Designing a nanobody against leucine--tRNA ligase

How does a binder grip a surface where hydrophobic side chains lie among charged ones? Covering leucine, isoleucine and valine is favorable, but nearby glutamates, aspartates and lysines need partners for any water they lose. This is the problem posed by our site of helices, strands and loops on leucine--tRNA ligase from a Gammaproteobacteria bacterium.

The target sequence, possibly one domain of the enzyme: MWNQLGNQNIIIDVEWPEADESLLEKKSIEIAIQINGKLRGQITVDSNLPQIEIEKIAKEQENIRKYIEGKDTKKIIYIDKKLLNFVI

The starting nanobody: EVQLVESGGGQVETGGSLRLSCQASGSFSSIILNAWFRQRPGKEREFVATIFSSDGSTTYGSSVKGRFTISRDNAKSTVYLQMNSLKPEDTAVYYCYAVTRRSASWGQGTQVTVSS

The predicted pose of the binder on its target:
Amino acid sequence: MWNQLGNQNIIIDVEWPEADESLLEKKSIEIAIQINGKLRGQITVDSNLPQIEIEKIAKEQENIRKYIEGKDTKKIIYIDKKLLNFVI
Amino acid sequence: EVQLVESGGGQVETGGSLRLSCQASGSFSSIILNAWFRQRPGKEREFVATIFSSDGSTTYGSSVKGRFTISRDNAKSTVYLQMNSLKPEDTAVYYCYAVTRRSASWGQGTQVTVSS
Repeated sequence: MWNQLGNQNIIIDVEWPEADESLLEKKSIEIAIQINGKLRGQITVDSNLPQIEIEKIAKEQENIRKYIEGKDTKKIIYIDKKLLNFVI
Repeated sequence: EVQLVESGGGQVETGGSLRLSCQASGSFSSIILNAWFRQRPGKEREFVATIFSSDGSTTYGSSVKGRFTISRDNAKSTVYLQMNSLKPEDTAVYYCYAVTRRSASWGQGTQVTVSS
């Protein structure tokens, strides 16, 4: 059974494919963060973290916070588990 | 980077209480969110509770709201999950989770078994 998907550093995982850690890695997702439609960063979070928590984490990223700090967010567009866009 | 170690799991009877601890090493002050997840037998891992370091706000999964409380002790670099009114359905491996601005980390898990 092979549970290493889409990774570039497969050397460390070749001998133990059924480990629970491999299951945890499958549950992590990478979410692109945009501001006014322009890519400004990304976060890696568990797939089962609620959207409101993902939004809060995204706002705390240095590359995101500097663009949105002190501004009203007009709209948040979330493409499920893929992309979060802050319209400011 | 942050390393997380859970403790406090064990066996308890229905209606009982347990307190889980998650001790963080490394950059505890860099953590912006702490969470607990659990994996029940035969189920996918599910969200249990979160706490934000910035304002202390908390969020709970619907199945545990009112029975579980997440808290932080900054002096001890530790996050707690107080579990009251435990039910057999709460039997699971409980995982501590932390998010910083740069990364996320998981603990190894601690088993909680609630007997009827």

All structures and binding outcomes here are computed, and none has been tested by experiment. Numbering is sequential along each chain and follows no antibody scheme. Substitutions are always in the binder, and each mutant is compared with the working design, the best so far. Initially that is the starting nanobody, which the modelling cannot place reliably on the target.

1. The mutant with F52R, S57E and T59P in CDR2 and R101Y in CDR3 is predicted to engage the target less strongly than the working design. It brings new charges and a backbone-restricting proline, but neither design docks reliably, so no single substitution can be blamed.

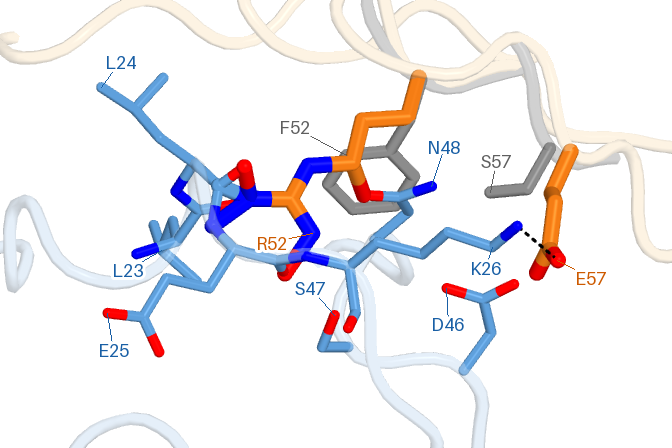
F52R and S57E near target L23 to K26 and D46 to N48, with the old binder laid onto the new pose; in close-ups, old side chains are gray, new ones orange and target residues blue. Dashes in these pictures mark polar contacts in a single prediction; the discussion ignores those that don't recur across predictions.

2. In silico, R101H should leave affinity about where it is. A long cation in CDR3 becomes a compact, mostly neutral ring, yet the binder's placement stays uncertain. We keep R101.

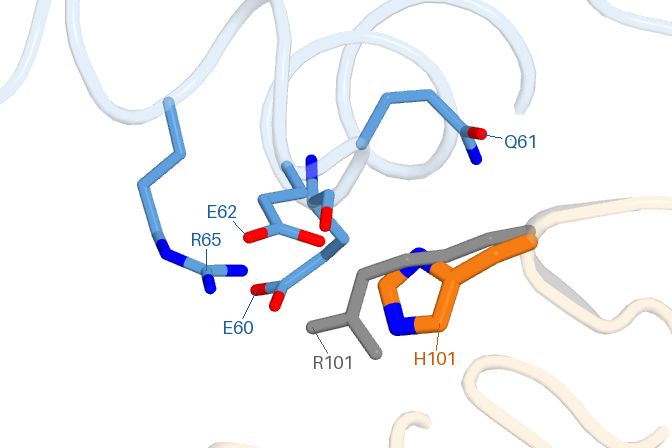
R101H with target E60, Q61, E62 and R65.

3. Y97Q is flagged as probably looser than the working design. Glutamine can still hydrogen-bond, but lacks tyrosine's broad aromatic face. That face may matter at the base of CDR3, though we have no dependable contacts to show it.

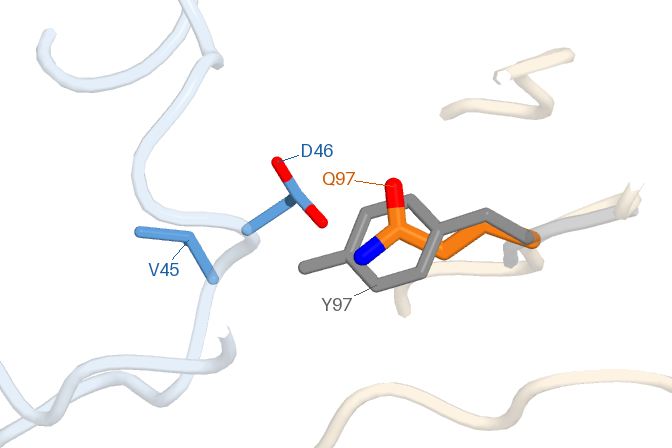
Y97Q with target V45 and D46.

4. R102A is classified by the prediction as roughly affinity-neutral. Removing this CDR3 charge neither settles the docking nor carries an evident cost, and the substitution is not retained.

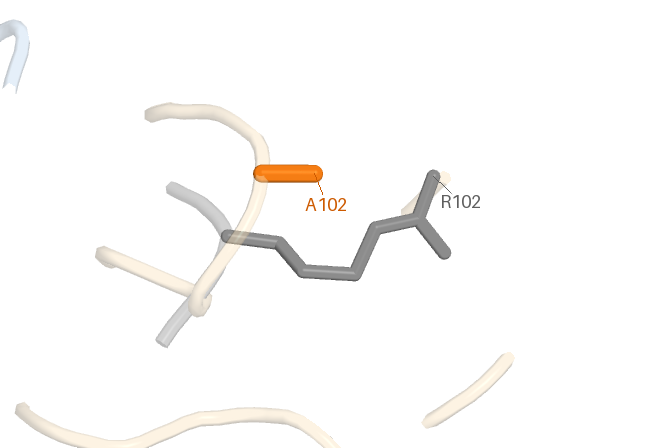
R102A, with no target residue close enough to draw.

5. Were the binder to take on Y97V, the expected result would be a loss of binding. Docking remains unresolved. A polar and a hydrophobic replacement have now both fallen short, suggesting that tyrosine's size or shape matters here.

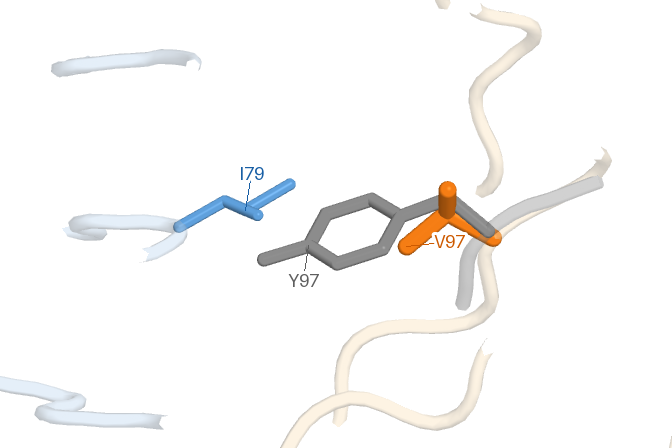
Y97V with target I79.

6. The mutant combining I32V, T50P, T59I and A104M is predicted to hold the target less strongly than the working design. The substitutions span all three CDRs, and those in CDR2 remove hydroxyl groups. Without a trustworthy complex, their effects cannot be separated.

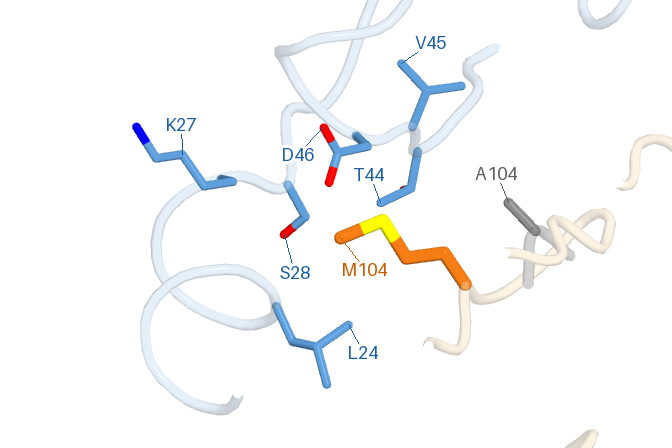
A104M with target L24, K27, S28 and T44 to D46.

7. F52H, S57Y, Y97W and R101S together should, in silico, lower affinity. Tryptophan keeps position 97 aromatic while enlarging it, but the accompanying changes and uncertain docking prevent a verdict on that ring alone.

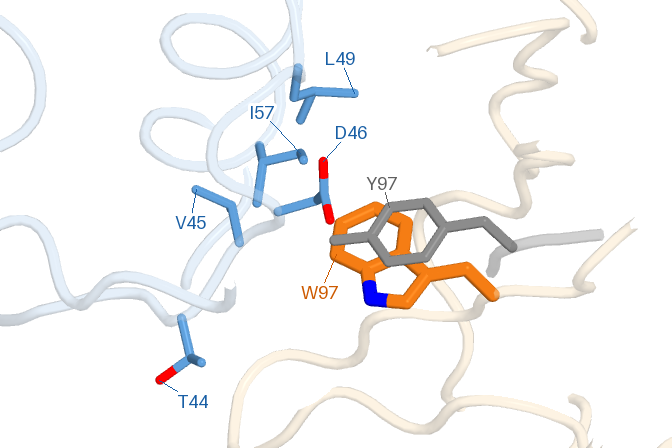
Y97W with target T44 to D46, L49 and I57.

8. S57A comes out as probably indistinguishable from the working design. The binder still finds no settled position, and this CDR2 hydroxyl seems to matter little in this background. We keep the starting sequence.

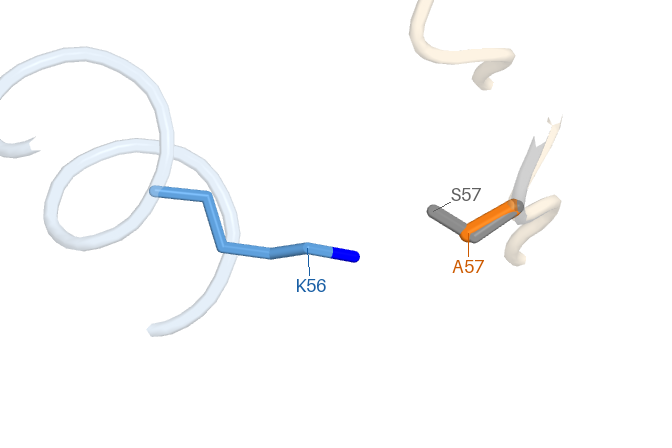
S57A with target K56.

9. For V99F, the computed classification is affinity-reducing. A small branched side chain in CDR3 becomes a bulky ring. Crowding is plausible, but there is no reliable geometry to confirm it.

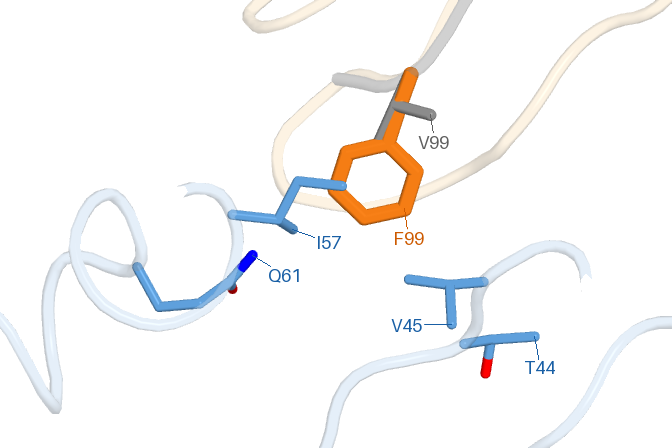
V99F with target T44, V45, I57 and Q61.

10. With A104N, the predicted result is an improvement in binding, and the nanobody now docks credibly. In CDR3, N104 hydrogen-bonds to target S28 and the backbone of target T44, while resting against T44 and V45. Its amide can donate and accept hydrogen bonds, as alanine's methyl cannot, and probably anchors the loop to these strands. This mutant becomes the working design.

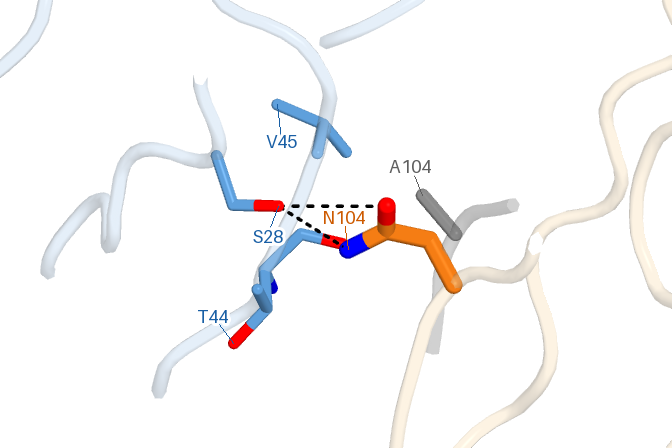
A104N with target S28, T44 and V45.

11. The F52G mutant is predicted to engage the target far less strongly than the working design. Binder F52 lies against K56 and I57 on a target helix; with glycine, the defined docking disappears. Losing the ring probably uncovers that nonpolar surface and may also loosen CDR2.

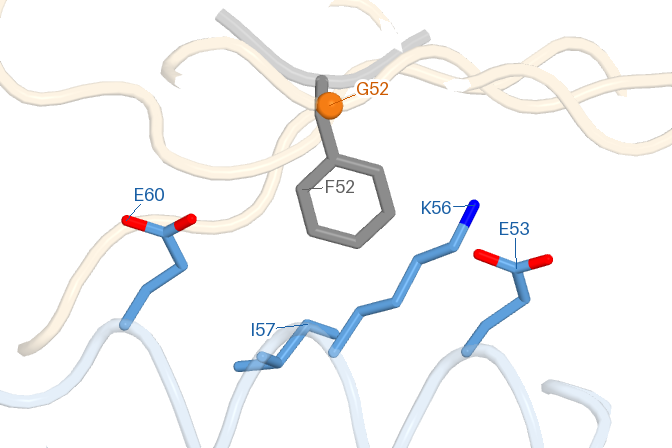
F52G with target E53, K56, I57 and E60.

12. In the calculations, F52Y should lower affinity. The ring that covers target K56 and I57 gains only a hydroxyl, yet the placement becomes unreliable. The contacts do not explain why, and F52 stays.

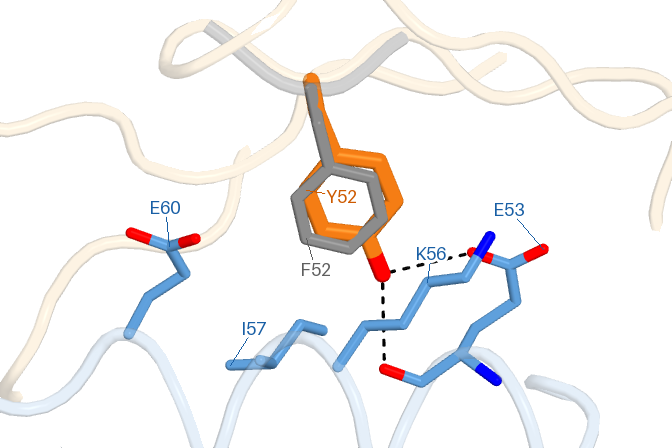
F52Y with target E53, K56, I57 and E60.

13. S103D is flagged as probably tighter than the working design. Serine and aspartate alike only graze target T44, so direct contacts do not account for the gain. The new charge might influence a loop that also carries R101 and R102. D103 is carried forward.

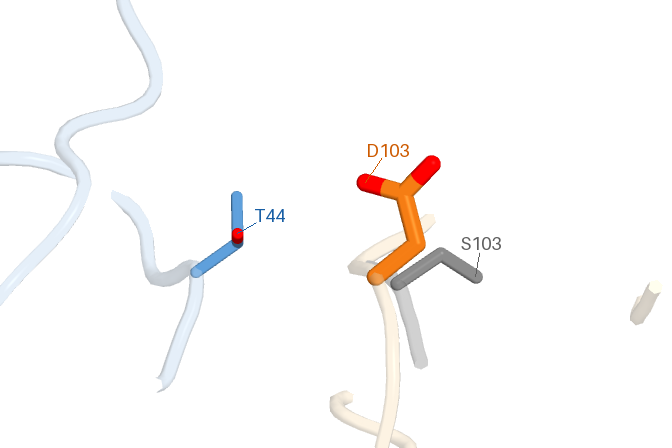
S103D with target T44.

14. The combination of L33N, F52Y, R101Q and R102S is predicted to be strongly affinity-enhancing. Binder Y52 keeps phenylalanine's contact with target K56 and I57, and adds hydrogen bonds to the side chain and backbone of target E53. Where R101 only skims target Q42 and Q61, Q101 hydrogen-bonds to the backbone of target E60 and E62 and leans on E62. Binder N33 meets target I57 as leucine does, and position 102 stays marginal, near target T44. Elsewhere, binder T50 loses its hydrogen bond and packing with target E53, while framework F47 gains contact with target L49 and E53. Better pairing of polar groups may explain the gain, but no one substitution earns the credit. Notice that F52Y alone is unfavorable in an earlier background, so its value seems to depend on context. All four enter the working design.

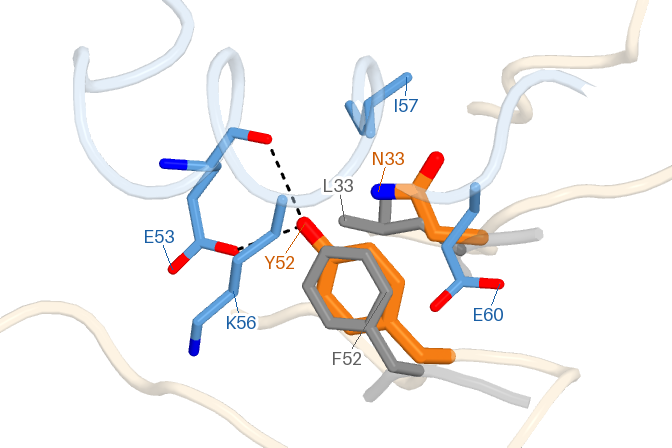
F52Y and L33N with target E53, K56, I57 and E60.

15. Were the binder to take on V99L, we would expect a large loss of binding. V99 nestles against target V45 and I57, whereas the leucine mutant cannot be placed with confidence. Taken with V99F, this suggests a snug space that excludes larger hydrophobic side chains.

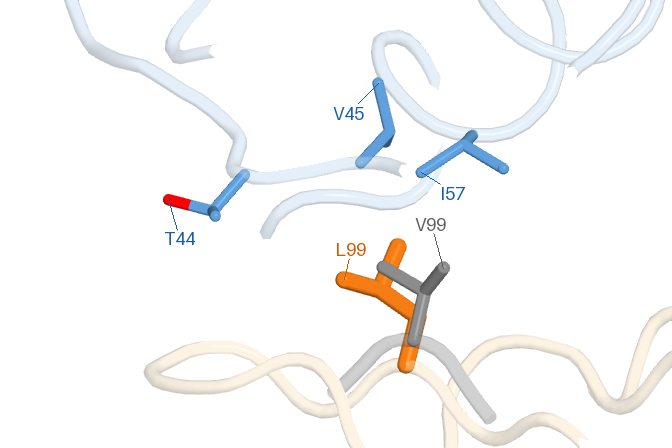
V99L, laid onto the earlier pose, with target T44, V45 and I57.

16. The mutant carrying N33Q, Y52N, T59E and Y97R is predicted to bind far less strongly than the working design, and it has no stable placement. Several contacts are at stake. Binder N33 and Y52 cover target I57, T59 hydrogen-bonds to target E53 and K56, and Y97 lies on target D46 and L49 while hydrogen-bonding to the D46 backbone. Removing both rings and putting an acid near target E53 could each contribute.

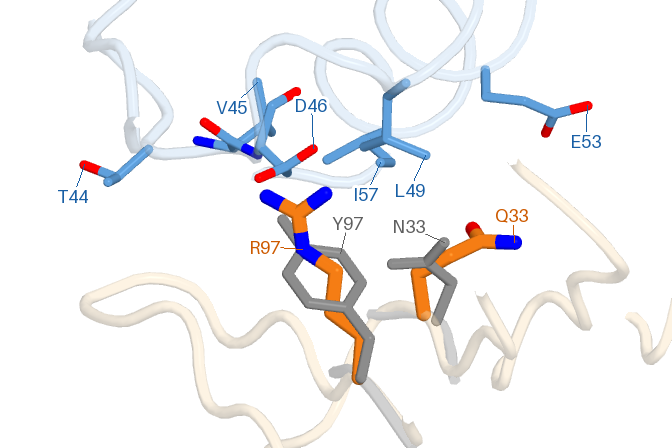
Y97R and N33Q, laid onto the earlier pose, with target T44 to D46, L49, E53 and I57.

17. In silico, Q101S should lower affinity. Glutamine's hydrogen bonds to the backbone of target E60 and E62 give way to a glancing contact with target Q61. Serine is polar, but apparently too short to reach those partners.

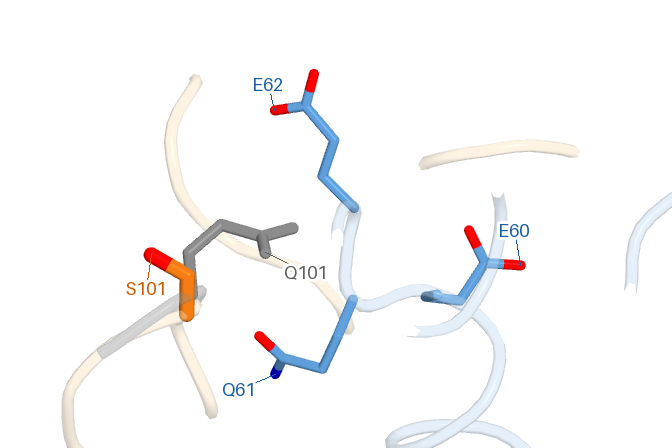
Q101S with target E60, Q61 and E62.

18. I32F, Y52W, T59V and Y97N together are flagged as probably much looser than the working design. Reliable docking is lost. Larger rings replace binder I32, which lies on target I57 and E60, and Y52 beside it on the same helix. Valine lacks T59's hydrogen-bonding hydroxyl, and asparagine lacks Y97's ring. Crowding and lost contacts are both plausible causes.

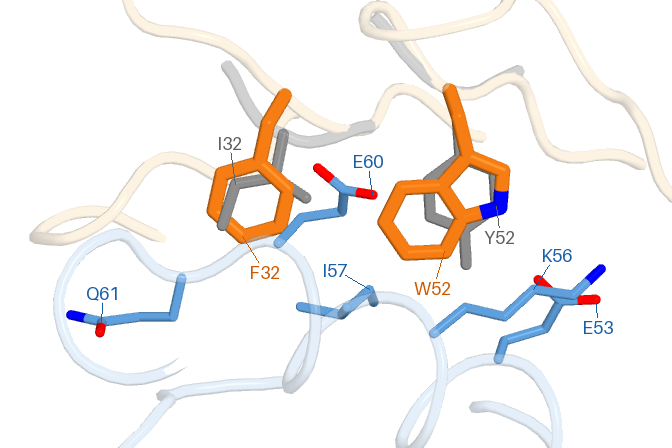
Y52W and I32F, laid onto the earlier pose, with target E53, K56, I57, E60 and Q61.

19. Q101Y is classified computationally as strongly affinity-reducing. Tyrosine only brushes target E60 and Q61, and glutamine's backbone hydrogen bonds are gone. As with serine, polarity is not enough: the position seems to suit a flexible amide of suitable length.

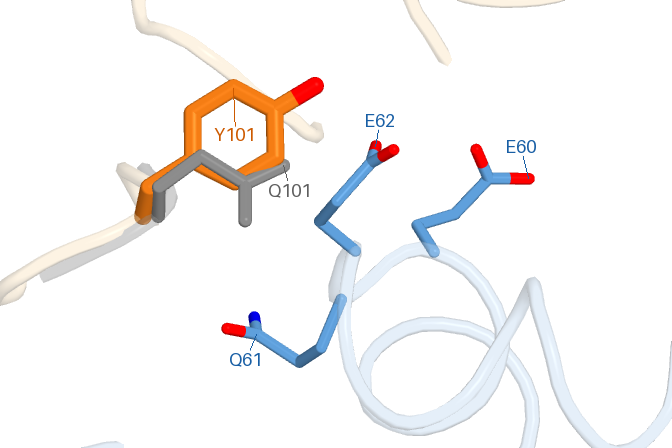
Q101Y with target E60, Q61 and E62.

The best design overall is mutant 14, carrying L33N, F52Y, R101Q, R102S, S103D and A104N. It has a confidently modelled interface and is predicted to bind far better than the start.

Its sequence: EVQLVESGGGQVETGGSLRLSCQASGSFSSIINNAWFRQRPGKEREFVATIYSSDGSTTYGSSVKGRFTISRDNAKSTVYLQMNSLKPEDTAVYYCYAVTQSDNSWGQGTQVTVSS

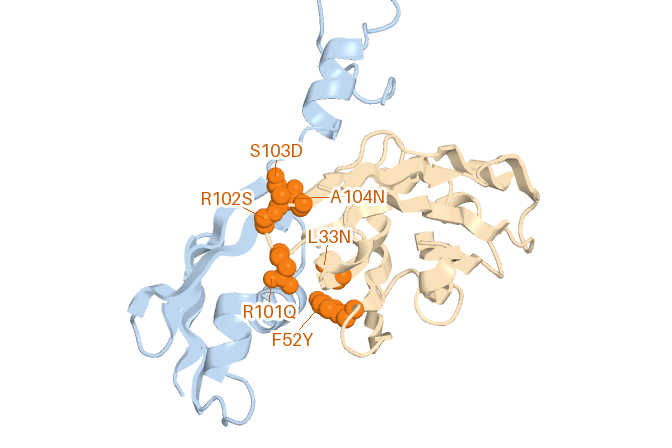
The final complex, with the target pale blue, the binder pale orange and side chains that differ from the start as orange spheres.

What does this target want? The predictions favor close-fitting cover for its hydrophobic residues, bordered by hydrogen bonds. Binder I32, N33, Y52 and V99 gather around target I57, with V99 also meeting V45, while Y97 covers target D46 and L49. Framework F37 and F47 add to the cover on target L49, and binder R45 forms a salt bridge with target D46, although these framework positions are untested.

At the border, the predictions favor amides at binder 101, for the backbone of target E60 and E62, and at 104, for target S28. Hydroxyls at binder 52, 54 and 59 pair with target E53, E60 and K56. Aspartate is favored at 103, for reasons the contacts leave open.

The predictions argue against enlarging V99, replacing Y97 with glutamine or valine, and exchanging Q101 for serine or tyrosine. They also argue against removing the ring at 52, where tyrosine is favored only in company with other substitutions.